# Point mutations in a minibinder against a GrpB family protein

The target was a GrpB family protein: MALTSKITPYDPTWPARFLTDKPLIASAFDAELIAIHHVGSTSVPGLAAKPELDVLIEVHAHRNTSTRDEVLMALGYVRGSDLSEGHHFYRRNVDGIRTHKLHVCTRDHLTITQMLGFRDLLRRDASIRQQYETLKLQLESSNTGGMAEYLEKKAPFIIAALLHAGMGSCRDKAKIRTFVL

Starting binder: MKKTVAEARKDQADYLISKIEKLSKKIKSGKGTEEDKKELENLKDAFYELNELLSMEDPGAALEKIRKLEKAQ

Predicted structure:
Amino acid sequence: MALTSKITPYDPTWPARFLTDKPLIASAFDAELIAIHHVGSTSVPGLAAKPELDVLIEVHAHRNTSTRDEVLMALGYVRGSDLSEGHHFYRRNVDGIRTHKLHVCTRDHLTITQMLGFRDLLRRDASIRQQYETLKLQLESSNTGGMAEYLEKKAPFIIAALLHAGMGSCRDKAKIRTFVL
Amino acid sequence: MKKTVAEARKDQADYLISKIEKLSKKIKSGKGTEEDKKELENLKDAFYELNELLSMEDPGAALEKIRKLEKAQ
């Protein structure tokens, strides 16, 4: 059962909500914490998005994860299944509606480069941002196949955008460059 | 030689699909607890998030995993 909201116009309160959440999330970590980033569509000013905050947490290593899980759970973040080696995942729901996703990655994990790279591309390139917004809205309005159809149609756009910006080589070596579409 | 992130994501997707299949069968047979239903939703959340990330590197594999999940339910 998908517990998601509809896409809404950009809400300028989303960055402030992230900044409020950040020190609370940080309290679940100790010396292993490197950084906490706002990622995903809500981190891009002017971009319509589901009001679900995506948070990327960079760590040196996964340490004391039982204690971490307890602290995060007390804040409302429930641990999900790992998404890959070194990539832990938590969700928060309020009244049955998804409000947050946390991604905890070890510092060399490719996901860090992918999420920051896509965010930064959308922040700096209004044309790509508008194309992405239009695609998401079209998929939401026409989607009869559920989450599978939504992801199937969205993935080729993200890949093309990352390749155009030089992010396609992130799997091999990290080097980001700007493309004109 | 270590697995790439994409290879690890494919393996994890198959693992999640297998757990979803087993739990879905248990629930459909009338033997599922409320905890089982909650766990099934948690597994699906993880699968879809994982598969979106996989699609950034291997969209063909990501589609294959979605089709597998549809059959497993």

All structures and effects on binding described here were computed rather than measured.

## Step 1: Glu49Trp

Binder Glu49, in helix 2, formed a salt bridge with target Lys101, hydrogen-bonded to His103 and lay against Leu83 and Phe89, close to the like-charged Asp54. When Glu49Trp was introduced, predicted affinity fell sharply. The variant could not be placed reliably on the target, probably because the bulky indole crowded the site and could not pair with the lysine.

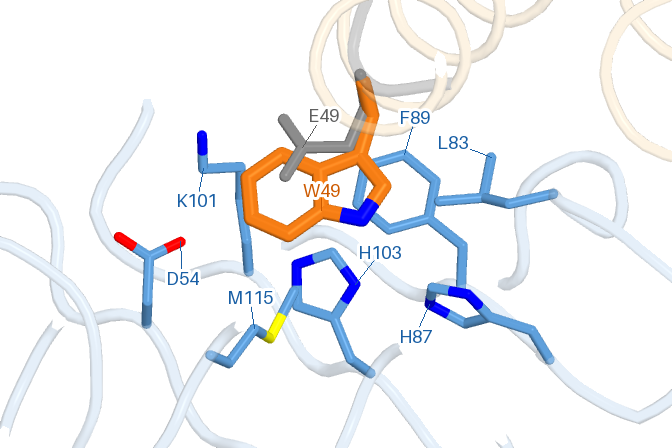
Glu49Trp overlaid on the parent pose near target Asp54, Phe89, Lys101 and His103, with the old side chain gray, the new one orange and target residues blue. Dashes in these pictures mark polar contacts in a single prediction; a bond that most other predictions lack is treated as absent in the text.

## Step 2: Asn42Trp

Binder Asn42, also in helix 2, rested against target Arg91 and hydrogen-bonded to it. Judged against the parent sequence, the Asn42Trp variant's predicted hold on the target was far looser. No dependable binding mode emerged, suggesting that a large ring could not stand in for the small polar amide.

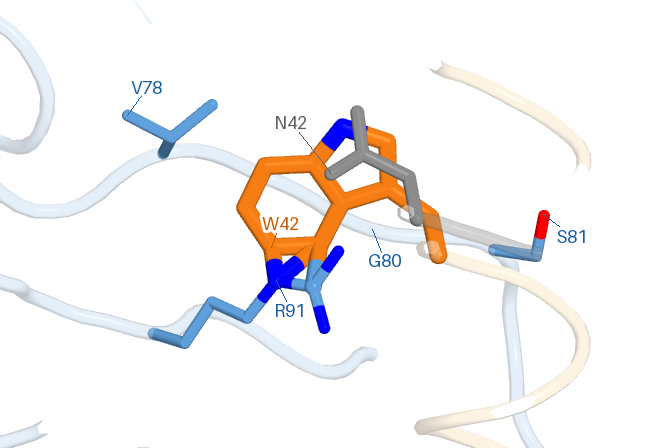
Asn42Trp with target Val78, Gly80, Ser81 and Arg91.

## Step 3: Glu49Phe

Phenylalanine replaced binder Glu49, the partner of target Lys101 and His103. According to the prediction, Glu49Phe made the binder much worse at holding the target. The arrangement of the complex was again uncertain. A smaller aromatic ring apparently substituted no better for the carboxylate, despite the hydrophobic target residues nearby.

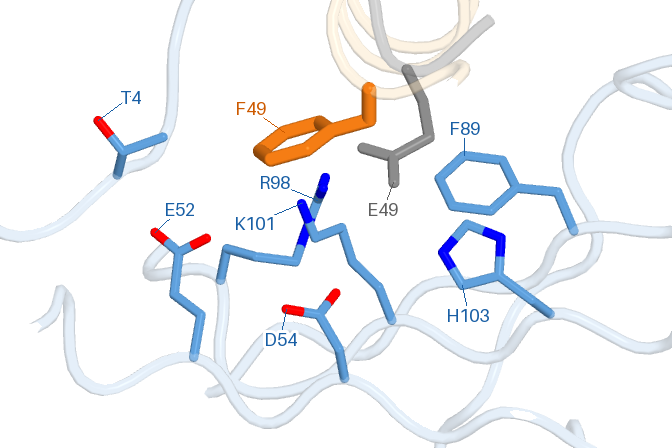
Glu49Phe overlaid on the parent pose near target Phe89, Arg98, Lys101 and His103.

## Step 4: Arg9Gln

The next mutation was Arg9Gln, in binder helix 1, where arginine hydrogen-bonded to target Thr111 and Gln114. Predicted affinity was maintained, and the parent sequence was kept. Glutamine only grazed those residues, Leu83 and Ser84, so the arginine's hydrogen bonds appeared dispensable.

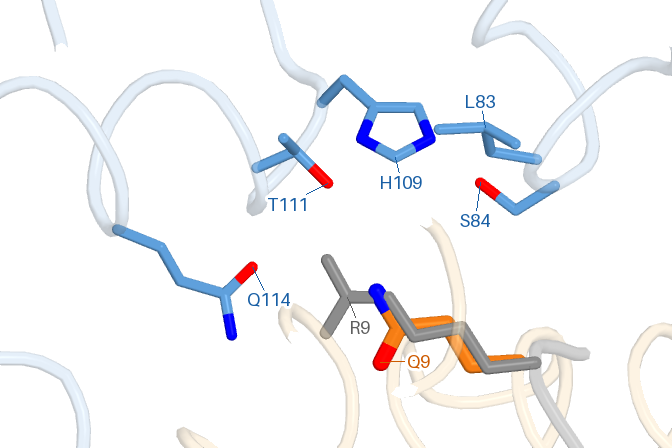
Arg9Gln with target Leu83, Ser84, Thr111 and Gln114.

## Step 5: Asp45Ile

Binder Asp45, in helix 2, formed salt bridges with target Arg91 and Arg98. With the binder modified by Asp45Ile, computed affinity dropped steeply. The variant had no well-defined position on the target. A branched hydrocarbon presumably left both arginines without their counter-charge and offered little in return.

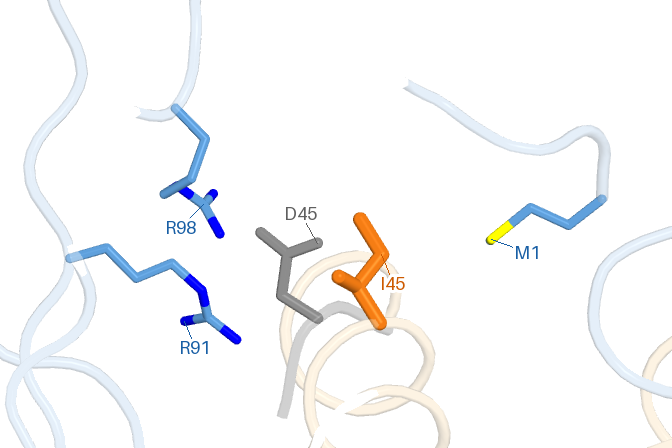
Asp45Ile with target Met1, Arg91 and Arg98.

## Step 6: Arg9Leu

Leucine replaced binder Arg9, the hydrogen-bond partner of target Thr111 and Gln114. Relative to the parent sequence, the modelled grip of Arg9Leu was looser. Leucine made no persistent contact, the binder shifted, and binder Val5 lost touch with target His109. Since glutamine had been tolerated, this position seemed to need polarity more than charge.

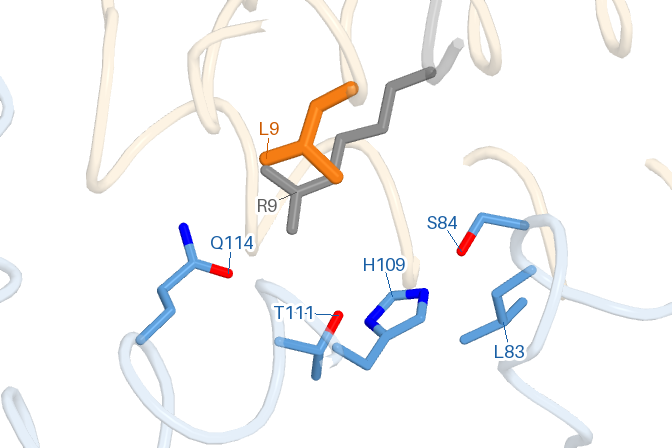
Arg9Leu with target His109, Thr111 and Gln114.

## Step 7: Leu16Ser

Binder Leu16, in helix 1, only brushed target Ser81. Leu16Ser was predicted to leave the binder no better or worse at holding the target, and was not retained. Serine had no lasting contact, and binder Gln12 lost its hydrogen bond to the backbone of target Asp82. Position 16 was probably too peripheral to matter much.

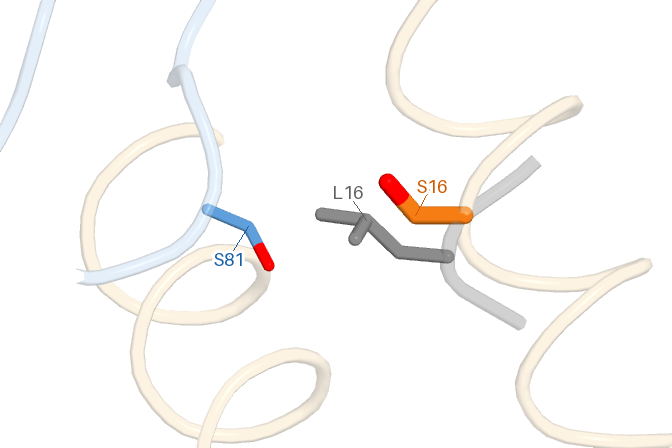
Leu16Ser with target Ser81.

## Step 8: Asn51Met

This step tested Asn51Met, at a binder helix 2 position with no consistent target contact. Predicted affinity improved, and the variant became the parent sequence. Methionine itself only skimmed target Leu151, but binder Leu53, Glu57 and Leu63 gained contacts with target Leu83, Leu110 and Ala148, respectively. The benefit may have been indirect, as methionine favors helices more than asparagine does.

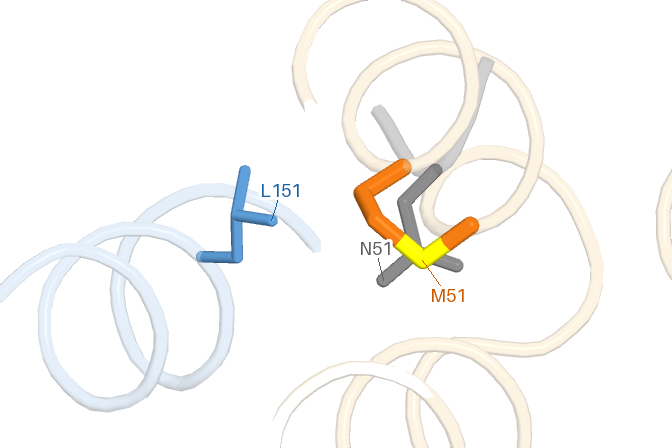
Asn51Met with target Leu151.

## Step 9: Glu52Asn

Binder Glu52, in helix 2, lay against target Leu151 and formed a salt bridge with Lys154. On introduction of Glu52Asn, computed affinity held steady, and the parent sequence was unchanged. Asparagine still touched the leucine and hydrogen-bonded to the lysine, suggesting that a neutral polar partner sufficed.

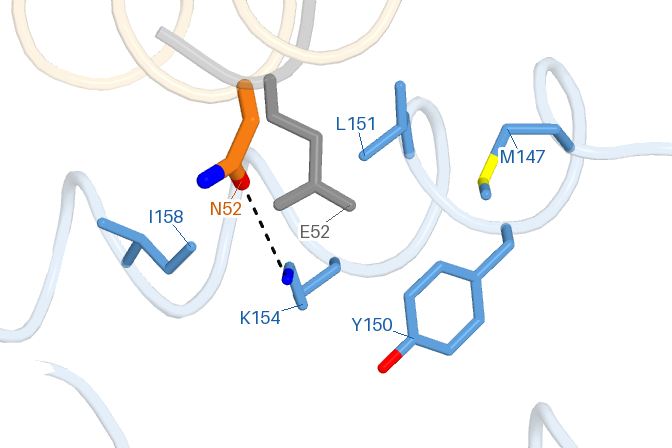
Glu52Asn with target Met147, Leu151 and Lys154.

## Step 10: Asp45Phe

Phenylalanine replaced binder Asp45, which paired with target Arg91 and Arg98. Compared with the parent sequence, Asp45Phe had a weaker predicted hold. The ring nestled against both arginines and target Leu3, Phe89 and Lys101. This packing may have made the loss milder than with isoleucine, but apparently did not make up for the salt bridges.

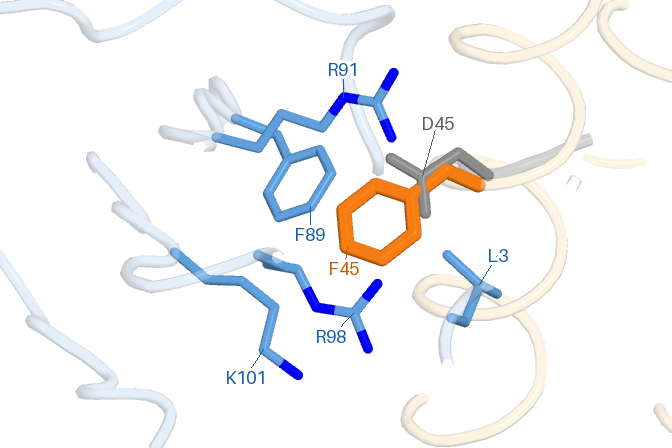
Asp45Phe with target Leu3, Phe89, Arg91, Arg98 and Lys101.

## Step 11: Glu49Arg

Glu49Arg reversed the charge of the binder residue facing target Lys101 and His103. In the prediction, it made the binder far worse at holding the target. No reliable complex was obtained, plausibly because arginine repelled the lysine. All three replacements at this position had removed the negative charge and added bulk, so the two effects could not be separated.

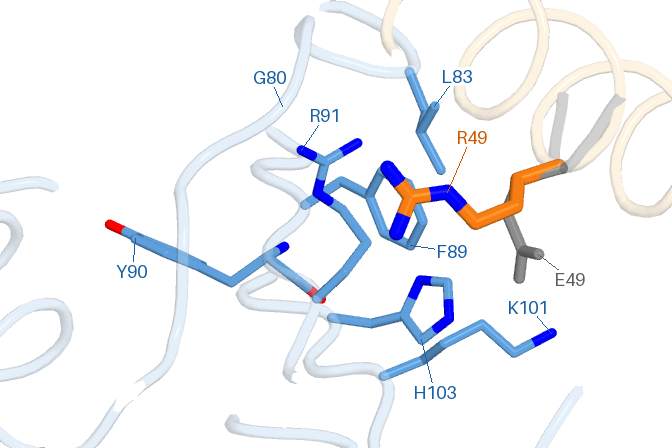
Glu49Arg overlaid on the parent pose near target Phe89, Arg91, Lys101 and His103.

## Step 12: Val5Leu

The mutation Val5Leu lengthened a binder helix 1 side chain that touched target His109 and Leu110. Expected affinity improved, and leucine was carried forward alongside Met51. The new residue packed against target Leu110 alone, while binder Leu53 and Glu57 lost some contacts. A better hydrophobic fit was possible, but the contacts did not explain the gain.

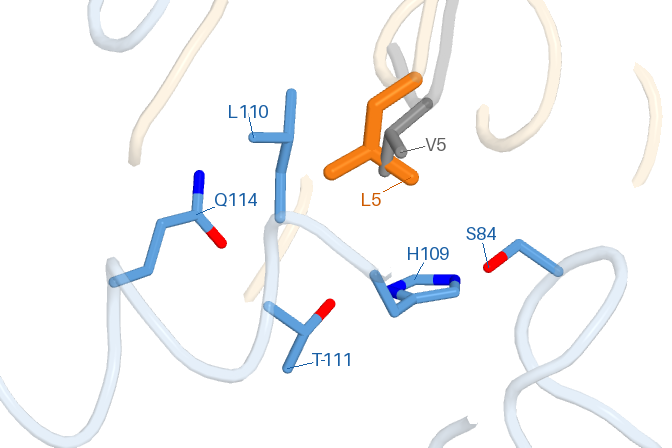
Val5Leu with target His109, Leu110 and Thr111.

## Step 13: Ala46Ser

Binder Ala46, in helix 2, sat against target Ser81. When the binder was modified by Ala46Ser, its predicted affinity rose, and the mutation joined the parent sequence. Serine kept the contact and added a hydrogen bond to the backbone of target Ser81, a likely source of the gain. Binder Glu49 also no longer lay close to target Asp54, which may have eased repulsion.

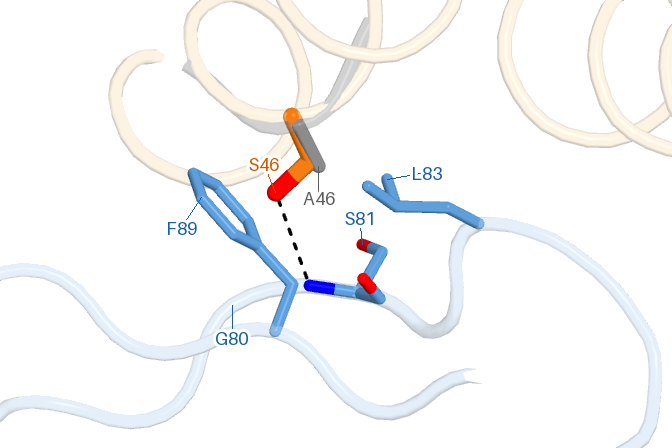
Ala46Ser with target Gly80, Ser81, Leu83 and Phe89.

## Step 14: Glu70Lys

Binder Glu70, in helix 3, had no stable contact with the target. Against the parent sequence, the computed hold of Glu70Lys was neither firmer nor looser, and glutamate was kept. Lysine scarcely reached target Gly145 and Ala148, neither of which is charged, so charge probably counted for little at this edge.

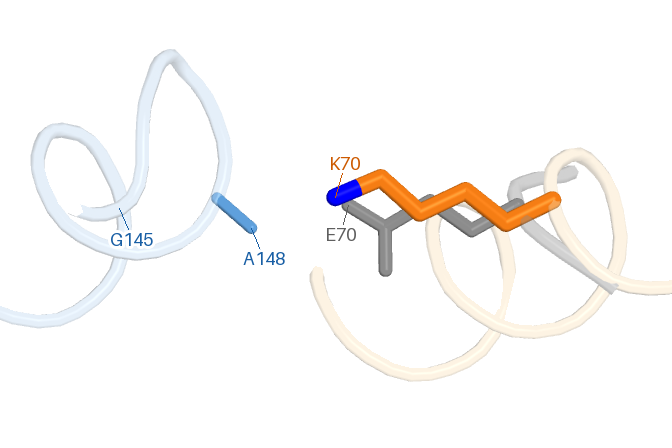
Glu70Lys with target Gly145 and Ala148.

## Step 15: Leu5Tyr

Tyrosine replaced binder Leu5, which rested on target Leu110. According to the prediction, Leu5Tyr left the binder much less able to hold the target. Tyrosine touched target His109 and Leu110 and hydrogen-bonded to the backbone of Asp108. However, the binder moved, and its Leu53 and Met56 lost contact with target Met115 and Leu162, respectively. The ring may have been too large to fit without disturbing packing elsewhere.

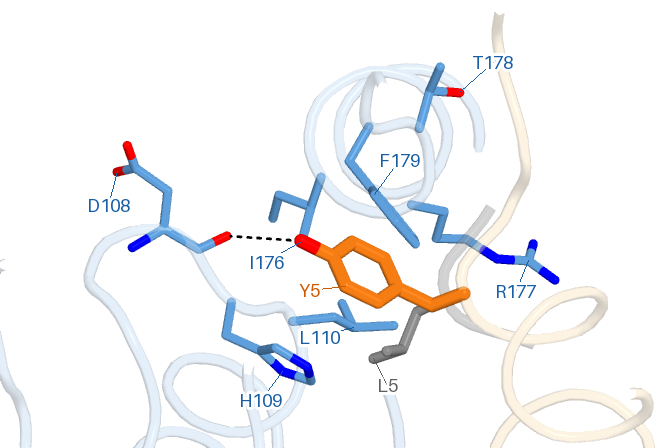
Leu5Tyr with target Asp108, His109 and Leu110.

## Step 16: Glu57Phe

This step introduced Glu57Phe in binder helix 2, where glutamate touched and hydrogen-bonded to target Gln114. Predicted affinity was maintained, and the mutation was not adopted. Phenylalanine lay against target Gln114, Leu162 and Asp172, so the added packing may have roughly offset the lost hydrogen bond.

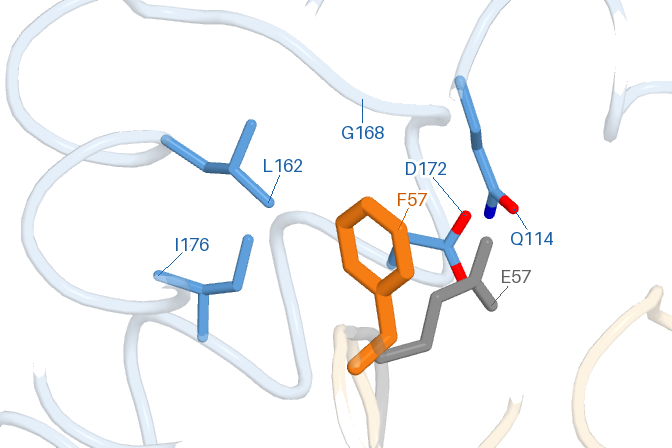
Glu57Phe with target Gln114, Leu162 and Asp172.

## Asn51Met + Val5Leu + Ala46Ser

The best design carried Asn51Met + Val5Leu + Ala46Ser and was predicted to bind far better than the starting binder, with a confidently modelled interface.

Final sequence: MKKTLAEARKDQADYLISKIEKLSKKIKSGKGTEEDKKELENLKDSFYELMELLSMEDPGAALEKIRKLEKAQ

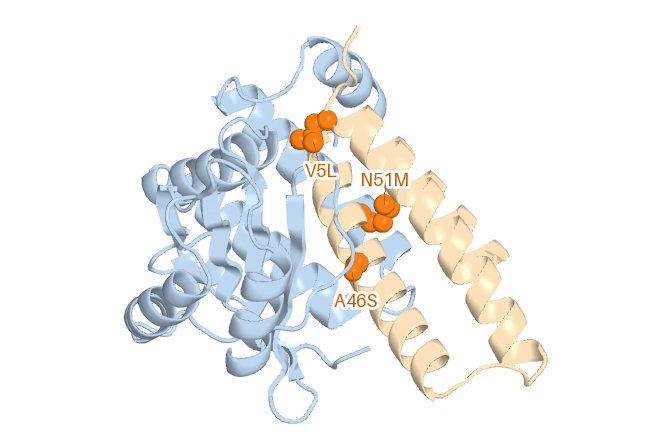
The final complex, with the target pale blue, the binder pale orange and the side chains from Asn51Met + Val5Leu + Ala46Ser as orange spheres.

## What the predictions favored

The predictions favored an interface centered on acidic residues in binder helix 2, with Asp45 facing target Arg91 and Arg98, and Glu49 facing target Lys101 and His103. Small polar residues suited the neighboring binder positions: Asn42 for target Arg91, and Ser46 for the backbone of target Ser81. Elsewhere in the binder, the preferences were a medium-sized aliphatic residue, leucine, at position 5, a long polar residue at position 9, and methionine over asparagine at position 51. Binder Tyr48, Leu50, Leu53, Met56, Pro59 and Ile66 supplied hydrophobic contacts but were not varied, while positions 16, 52, 57 and 70 each tolerated the one replacement tried.

The binder changes to avoid, on these predictions, were hydrophobic residues at positions 9 and 45, aromatic or positively charged residues at position 49, and large rings at positions 5 and 42, even where such changes added local contacts.